# Shaping a minibinder against a PemK family regulator

The target is a bacterial transcriptional regulator of the PemK family. The site spans several strands and neighbouring loops, mixing hydrophobic side chains with arginines.

Target sequence: MKRGEIRWYIFRSPDKRRPVLILTRNEVIDHLNEIIVVPVTRTIRAITTEVVLTSDDGMPVTCALNFDHVSLAQRDRIRQTLCSLPESRWPEVRRALLVACGFVDQETR

Starting binder, 77 residues: QIDISEALDEVLNAPDDRASIRAALRRLREAFREAVAAGEKDVEFTFKMVEASLKKYRGQPDGEEIIAEIREDIRSQ

Predicted starting complex, target first:
Amino acid sequence: MKRGEIRWYIFRSPDKRRPVLILTRNEVIDHLNEIIVVPVTRTIRAITTEVVLTSDDGMPVTCALNFDHVSLAQRDRIRQTLCSLPESRWPEVRRALLVACGFVDQETR
Amino acid sequence: QIDISEALDEVLNAPDDRASIRAALRRLREAFREAVAAGEKDVEFTFKMVEASLKKYRGQPDGEEIIAEIREDIRSQ
């Protein structure tokens, strides 16, 4: 498991299965039972706390990372890798996370 | 009685023989049929992600007709 992988995750209830982006840093990821993740959603709101993913990113359909729902995932519920986030997308990921956590204004370009 | 995520895991971990893979795919079909019957939202989105996972890890057309049956089951609702 590496930071930047987009993997299947089994949410506990109501038994939803969604892809998640692995965010926990590689230095500790192998030592933790809970992993910081961002869920993928089908509904796209085109807001600064979303990062839209497409087939160019390795996703089978257009969808979005929803940084307003950053959460902890149980390691044993994280399954197979769908793809890895391209390196060019990390600046957008960083900004979406910082906006969602209130560290930066969504108006900043 | 098996959910889609468990059924997908069974396909991905099935022994590398045609009969075992096809049997696991039929259980995956039943999981999708139950989800459709239950009126679950996003079943097509889930199927697209399952399709991508099967392609990535199995890469082969073994049981492609069963995958097509799942697609048709979803479309028929």
């Amino acid at each position: 498991m590496k930071r930047g992988e987009i993997r299947w995750y089994i949410f506990r209830s109501p038994d939803k299965r969604r892809p998640v982006l692995i965010l926990t840093r590689n230095e500790v990821i192998d030592h933790l039972n809970e992993i910081i993740v961002v869920p993928v959603t089908r509904t796209i709101r085109a807001i600064t706390t979303e990062v839209v993913l497409t087939s160019d990113d390795g996703m089978p359909v257009t969808c979005a990372l929803n940084f307003d729902h950053v959460s902890l995932a149980q390691r044993d519920r994280i399954r197979q890798t769908l793809c890895s986030l391209p390196e060019s997308r990390w600046p957008e990921v960083r900004r979406a996370l910082l906006v969602a956590c209130g560290f930066v204004d969504q108006e900043t370009r | 009685q098996i959910d889609i995520s468990e059924a997908l895991d069974e396909v991905l971990n099935a022994p590398d023989d045609r009969a075992s893979i096809r049997a696991a795919l039929r259980r995956l079909r039943e999981a999708f049929r139950e989800a459709v019957a239950a009126g679950e939202k996003d079943v097509e989105f889930t199927f697209k992600m399952v399709e991508a996972s099967l392609k990535k890890y199995r890469g082969q057309p073994d049981g492609e007709e069963i995958i097509a049956e799942i697609r048709e089951d979803i479309r028929s609702q």

Every structure and binding outcome here is a computed prediction, and none comes from an experiment. Each step is compared with the baseline, the best design so far, and its substitutions are kept only when it becomes the new baseline.

## The binder's first and third helices

Step 1. Is the variant with leucine 8 to tryptophan and tyrosine 57 to arginine a stronger binder than the starting design?

Result: No, it is predicted to be weaker. Neither design can be placed reliably on the target, so contacts cannot explain the effect of these substitutions in helices 1 and 3. The starting design remains the baseline.

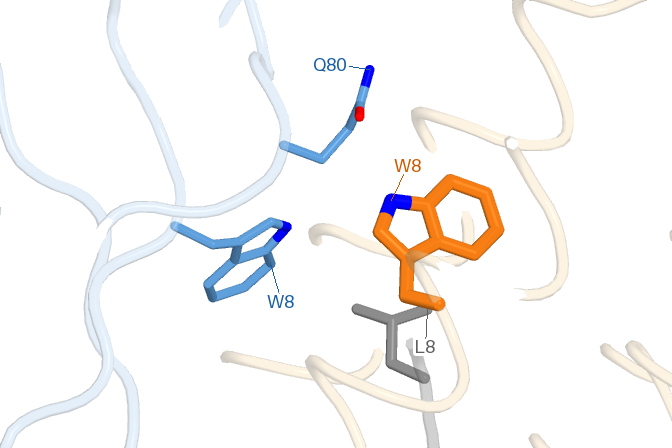
Leucine 8 to tryptophan with the target's Trp8 and Gln80, showing the old side chain in gray, the new in orange and target residues in blue. In every panel, a dashed line is a polar contact in that particular model; a bond that most other predictions lack is treated as absent in the text.

Step 2. Does threonine 46 to aspartate strengthen or weaken the complex?

Result: It greatly strengthens the modelled complex and becomes the baseline. The binder now has a credible placement, with Asp46 in helix 3 lying against the target's Trp8 and Arg17. It forms a salt bridge with that arginine, a charge pairing that threonine cannot offer and that probably helps orient the helix.

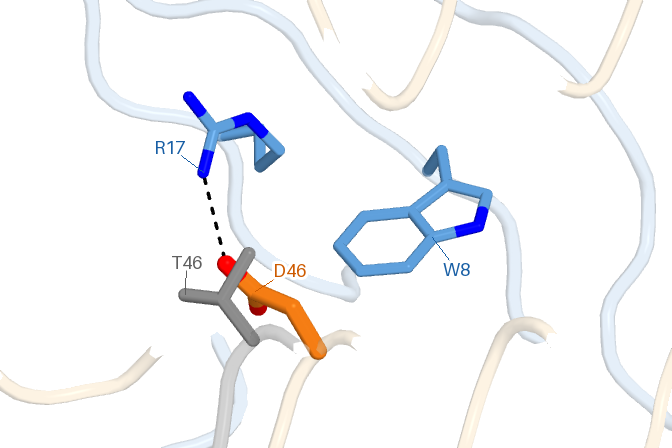
Threonine 46 to aspartate, with the target's Trp8 and Arg17.

Step 3. True or false: with serine 5 to valine, the binder no longer binds as well as the baseline.

Result: False; predicted binding is far better, making this the baseline. In helix 1, Ser5 touches the target's Trp8 and makes a backbone hydrogen bond to its Gln80. Valine keeps both and adds the target's Ile10, Arg17 and Arg79, while the binder's Glu6 also reaches Ile10. A branched hydrocarbon probably suits this setting of nonpolar groups and arginine stems better than a hydroxyl.

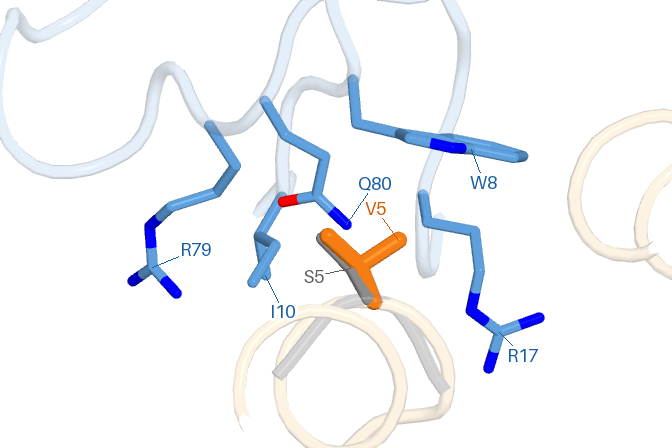
Serine 5 to valine, with the target's Trp8, Ile10, Arg17, Arg79 and Gln80.

## The patch around the target's Val61

Step 4. Is it true, as my colleague thinks, that the methionine 49 to phenylalanine variant binds more poorly than the baseline?

Result: No, predicted binding is comparable, and the baseline stands. Met49 in helix 3 meets the target's Trp8, Met59 and Pro60, and the ring adds Pro19, Val61 and Leu82. The binder's Phe45 loses its own contact with Pro19, however, which may offset the wider coverage.

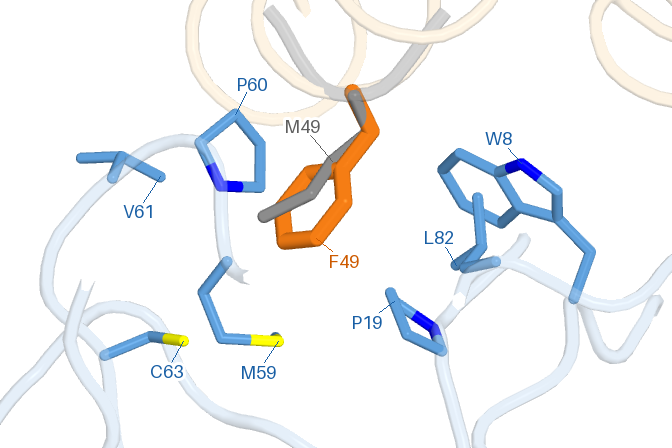
Methionine 49 to phenylalanine, with target residues including Trp8, Pro19, Met59 and Leu82.

Step 5. Suppose lysine 48 to aspartate is introduced. What happens to binding?

Result: Little change is predicted, so Lys48 stays. Either side chain rests against the target's Val61 from helix 3, suggesting that the sign of the charge matters little here.

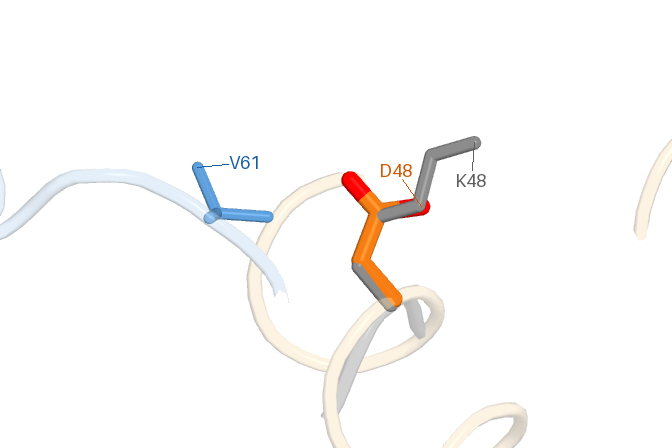
Lysine 48 to aspartate, with the target's Val61.

## Around the target's Arg79 and Arg42

Step 6. How would glutamate 6 to tyrosine change the interaction?

Result: It is expected to stay about the same, and the baseline holds. Glu6 in helix 1 touches the target's Ile10 and forms a salt bridge with its Arg79. Tyrosine lies against both but has no charge. The binder's Asp9 takes over the bridge, which may compensate.

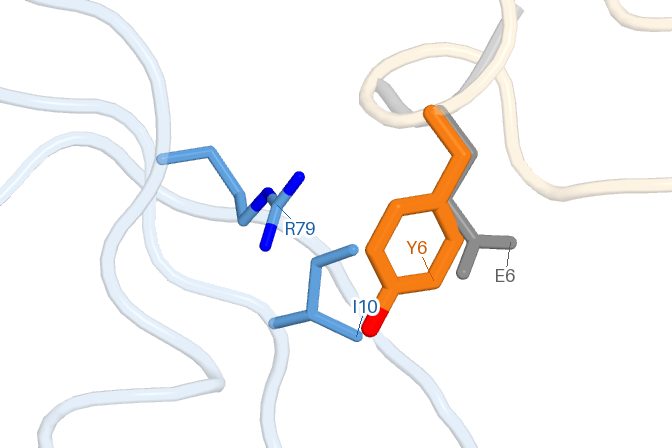
Glutamate 6 to tyrosine, with the target's Ile10 and Arg79.

Step 7. Is the variant with glutamate 6 to arginine and leucine 8 to phenylalanine a stronger binder than the baseline?

Result: No, it is predicted to be far weaker. Arg6 finds no lasting partner, giving up the target's Ile10 and Arg79, while Phe8 meets the target's Gln80 just as leucine does. The binder's Asp9 gains a hydrogen bond to Gln80, but its Asp3 stops packing against the target's Arg17. Repulsion from Arg79 is a plausible cause, though the two substitutions are not tested separately.

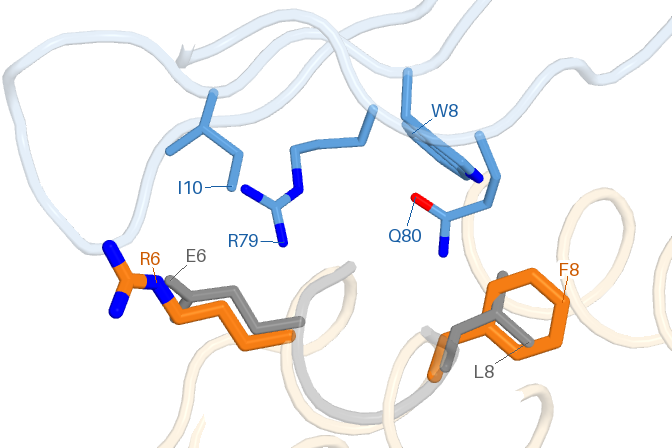
Glutamate 6 to arginine and leucine 8 to phenylalanine, with the target's Trp8, Ile10, Arg79 and Gln80.

Step 8. Do aspartate 42 to glutamate and phenylalanine 45 to tyrosine together strengthen or weaken the complex?

Result: They weaken the modelled complex. In a binder loop, Glu42 preserves the salt bridge to the target's Arg42 and adds packing against it. In helix 3, Tyr45 keeps the target's Arg42 and Val61 but loses Pro19 and Cys63, and the binder's Asp46 leaves the target's Trp8. The added hydroxyl may suit this largely nonpolar spot poorly, but either substitution could be responsible.

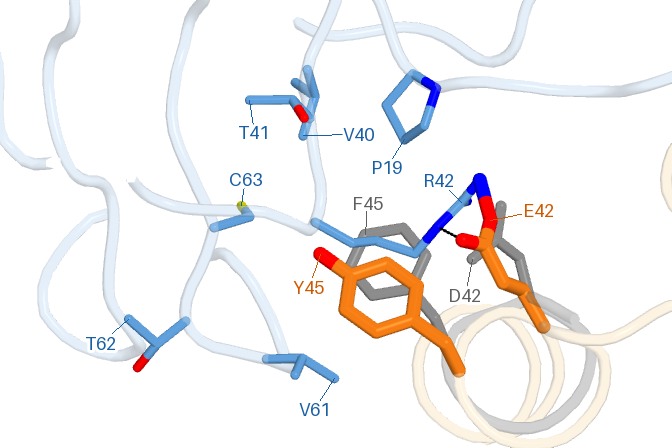
Aspartate 42 to glutamate and phenylalanine 45 to tyrosine, with target residues including Pro19, Arg42, Val61 and Cys63.

Step 9. True or false: with glutamate 6 to aspartate and methionine 49 to phenylalanine, the binder no longer binds as well as the baseline.

Result: False; it is predicted to bind better, and both substitutions enter the baseline. The shorter Asp6 keeps the salt bridge to the target's Arg79 but releases Ile10. Phe49 spreads across the hydrophobic patch as in step 4, and the binder's Phe45 again loses the target's Pro19. Since Phe49 alone makes little difference, the gain seems to need Asp6, by itself or in combination. The contacts do not show why.

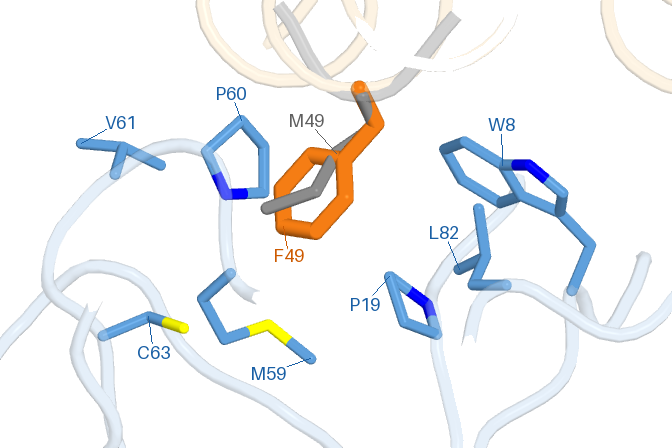
Methionine 49 to phenylalanine, with target residues including Trp8, Pro19, Pro60 and Val61.

## The target's strands and adjoining loops

Step 10. My colleague thinks the isoleucine 4 to valine variant binds more poorly than the baseline. Is that so?

Result: No, computed binding is comparable, and Ile4 stays. Both residues lean on the target's Arg17 from helix 1, so isoleucine's extra carbon appears dispensable.

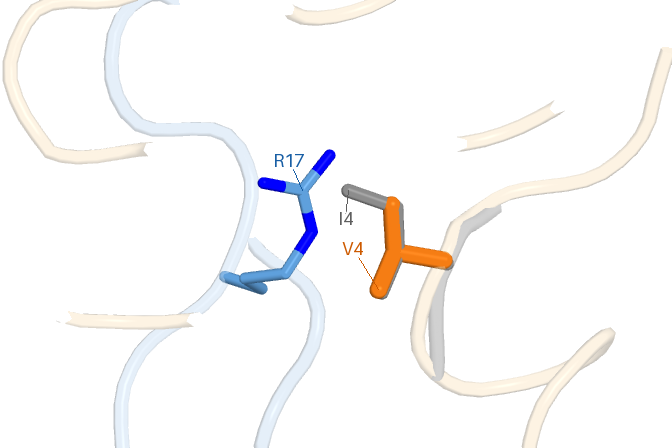
Isoleucine 4 to valine, with the target's Arg17.

Step 11. Suppose serine 53 to leucine is introduced. What happens to binding?

Result: It is predicted to weaken sharply. Ser53 in helix 3 only grazes the target's Leu82. Leucine makes fuller contact, while the binder's Asp3 loses the target's Ile10. The extra bulk may shift the binder, but these contacts hardly account for so large a drop.

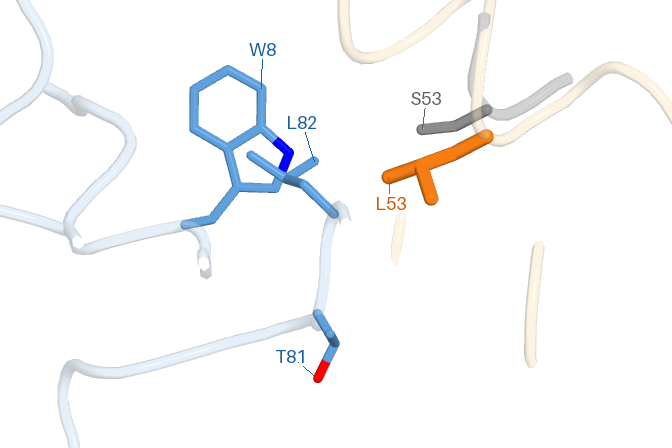
Serine 53 to leucine, with the target's Trp8, Thr81 and Leu82.

Step 12. How would valine 5 to aspartate, together with lysine 55 to glutamate, change the interaction?

Result: They are predicted to weaken it greatly, leaving the binder without a reliable placement. Lys55 in helix 3 has no consistent target contact, whereas Val5 nestles among the target's Trp8, Ile10, Arg17 and Arg79. Charge at position 5 is therefore the likelier problem, although this pair cannot establish that.

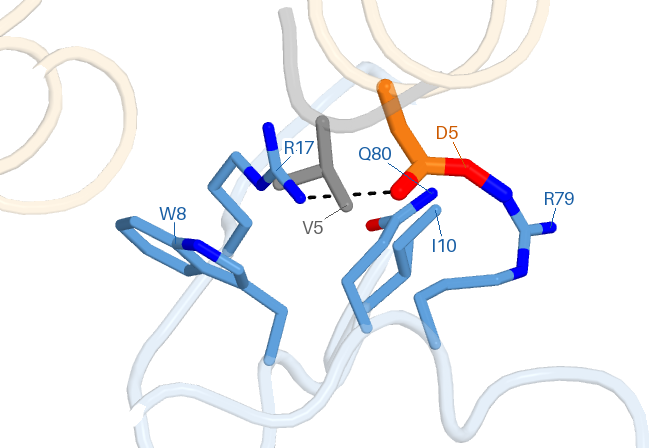
Valine 5 to aspartate, with the target's Trp8, Ile10, Arg17, Arg79 and Gln80.

Step 13. Is the variant with valine 5 to glutamate and lysine 48 to isoleucine a stronger binder than the baseline?

Result: No, its computed binding is far weaker. Glu5 forms a salt bridge with the target's Arg17, Ile48 adds the target's Pro60, and the binder's Ile4, Leu8 and Phe45 gain packing. However, the binder's Asp3 loses the target's Ile10 and its bridge to Arg17, and the binder's Asp42 loses its bridge to Arg42. The new contacts apparently cannot make up for what is disturbed.

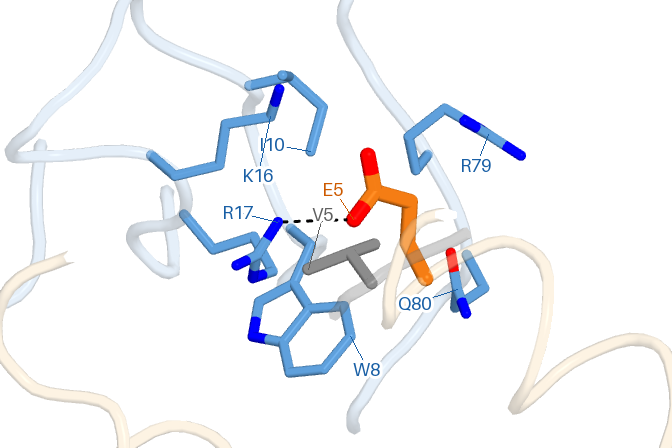
Valine 5 to glutamate, with target residues including Trp8, Ile10, Lys16 and Arg17.

Step 14. Does aspartate 6 to glutamine strengthen or weaken the complex?

Result: It weakens the predicted complex. Neutral Gln6 loses the salt bridge to the target's Arg79 and finds no stable replacement, while the binder's Asp3 leaves the target's Ile10. Together with steps 6, 7 and 9, this suggests that Arg79 needs an acidic partner, whether from position 6 or nearby.

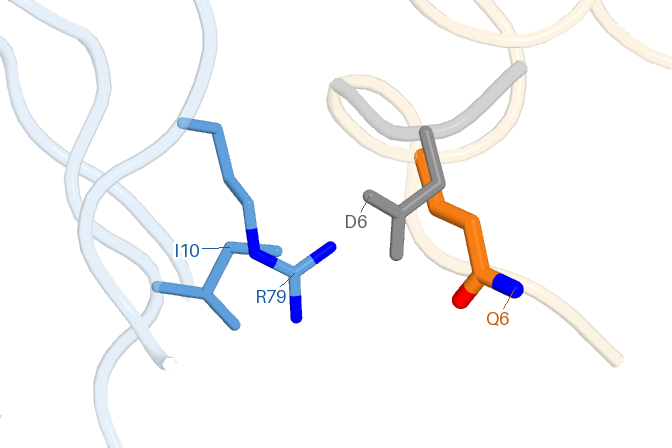
Aspartate 6 to glutamine, with the target's Ile10 and Arg79.

Step 15. True or false: with valine 5 to glutamate alone, the binder no longer binds as well as the baseline.

Result: True, it is predicted to bind far less well. Glu5 keeps the target's Trp8 and Ile10 but loses Arg79 and the backbone hydrogen bond to Gln80. It pairs with the target's Arg17, while the binder's Asp3 loses both that bridge and Ile10. The binder thus trades one salt bridge for another, probably at the cost of stripping water from a charge. This substitution alone suffices for a large predicted loss.

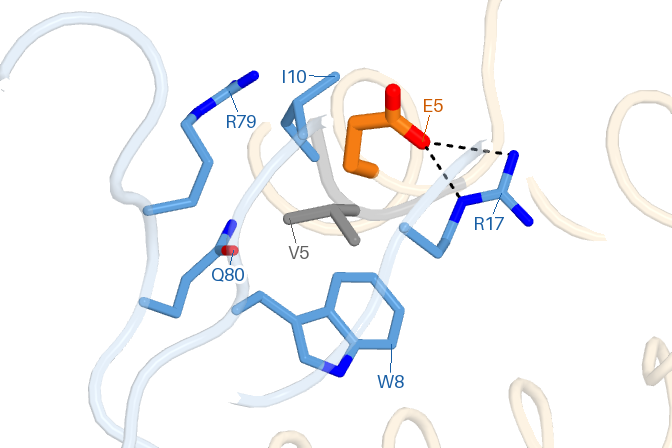
Valine 5 to glutamate, with the target's Trp8, Ile10, Arg17, Arg79 and Gln80.

## The face of helix 3

Step 16. Is it true, as my colleague thinks, that the phenylalanine 49 to tyrosine variant binds more poorly than the baseline?

Result: Yes, predicted binding is much poorer. Tyr49 retains the target's Trp8 and Leu82 but loses Pro19, Met59, Pro60 and Val61. Its binder neighbours change too: Phe45 trades the target's Cys63 for Trp8 and Pro19, Asp46 leaves Trp8, and Ala52 leaves Pro60. A patch that accepts methionine and phenylalanine seems to have no place for the polar hydroxyl.

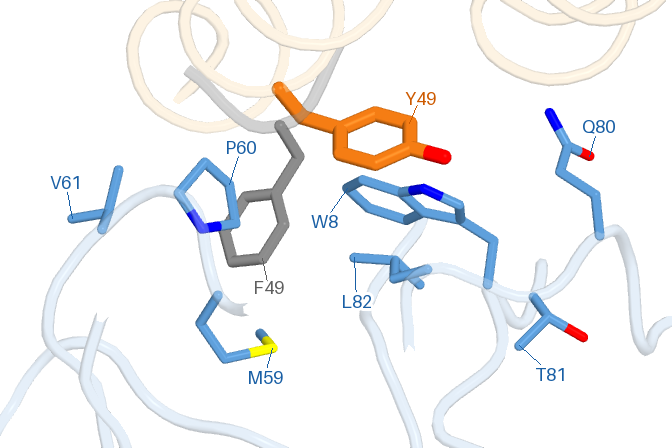
Phenylalanine 49 to tyrosine, with target residues including Trp8, Met59, Pro60, Val61 and Leu82.

Step 17. Suppose phenylalanine 45 to leucine is introduced. What happens to binding?

Result: It is expected to weaken greatly. Phe45 spans the target's Arg42, Val61 and Cys63, but leucine reaches only Arg42, and the binder's Asp46 loses the target's Trp8. Being hydrophobic appears insufficient without the ring's reach and flat shape.

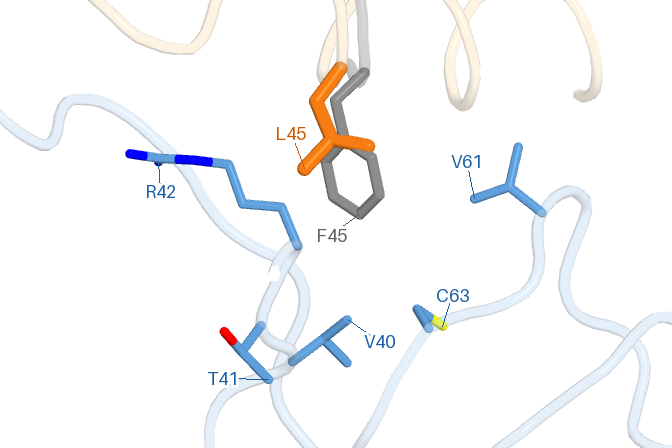
Phenylalanine 45 to leucine, with target residues including Arg42, Val61 and Cys63.

Step 18. How would aspartate 46 to leucine change the interaction?

Result: It is predicted to weaken it severely. Leucine still lies against the target's Trp8 and Arg17, but the salt bridge disappears, and the binder's Ile4 also leaves Arg17. As with threonine at the start, the missing negative charge is the likely explanation.

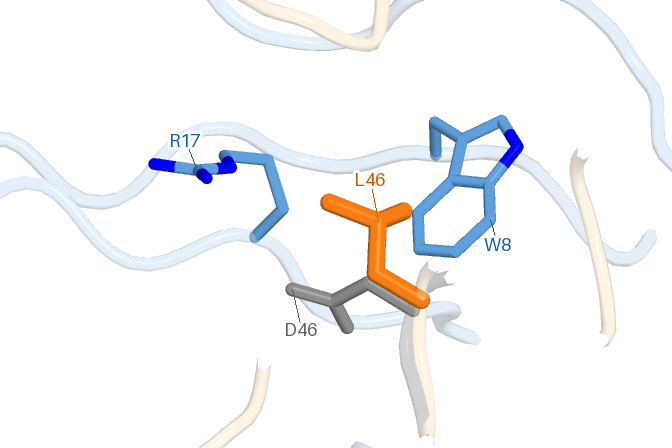
Aspartate 46 to leucine, with the target's Trp8 and Arg17.

## The whole interface

The best design comes from step 9 and carries serine 5 to valine, glutamate 6 to aspartate, threonine 46 to aspartate and methionine 49 to phenylalanine. It is predicted to bind far better than the start, with a confidently modelled interface.

Final binder: QIDIVDALDEVLNAPDDRASIRAALRRLREAFREAVAAGEKDVEFDFKFVEASLKKYRGQPDGEEIIAEIREDIRSQ

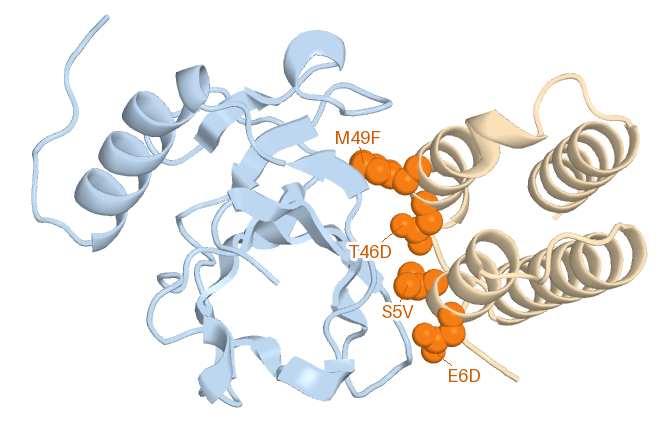
The final complex, with the target pale blue, the binder pale orange and side chains that differ from the start as orange spheres.

The predictions favor nonpolar packing supported by acids. On the binder, that means valine at position 5 against the target's Trp8 and Ile10, and phenylalanine at 45 against its Arg42, Val61 and Cys63. Position 49 calls for a large nonpolar side chain, phenylalanine or methionine, over the target's Trp8, Met59 and Pro60.

They also favor aspartate at binder position 46 for the target's Arg17, and an acid at 6 for its Arg79. The binder's loops add salt bridges from Asp3 and Glu40 to the target's Arg17, and from Asp42 to its Arg42. Binder positions 4 and 48 tolerate valine and aspartate, respectively.

The predictions argue against an acid at binder position 5, leucine at 45 or 53, tyrosine at 49 and possibly 45, a neutral residue at 46, and leaving the target's Arg79 without an acidic partner.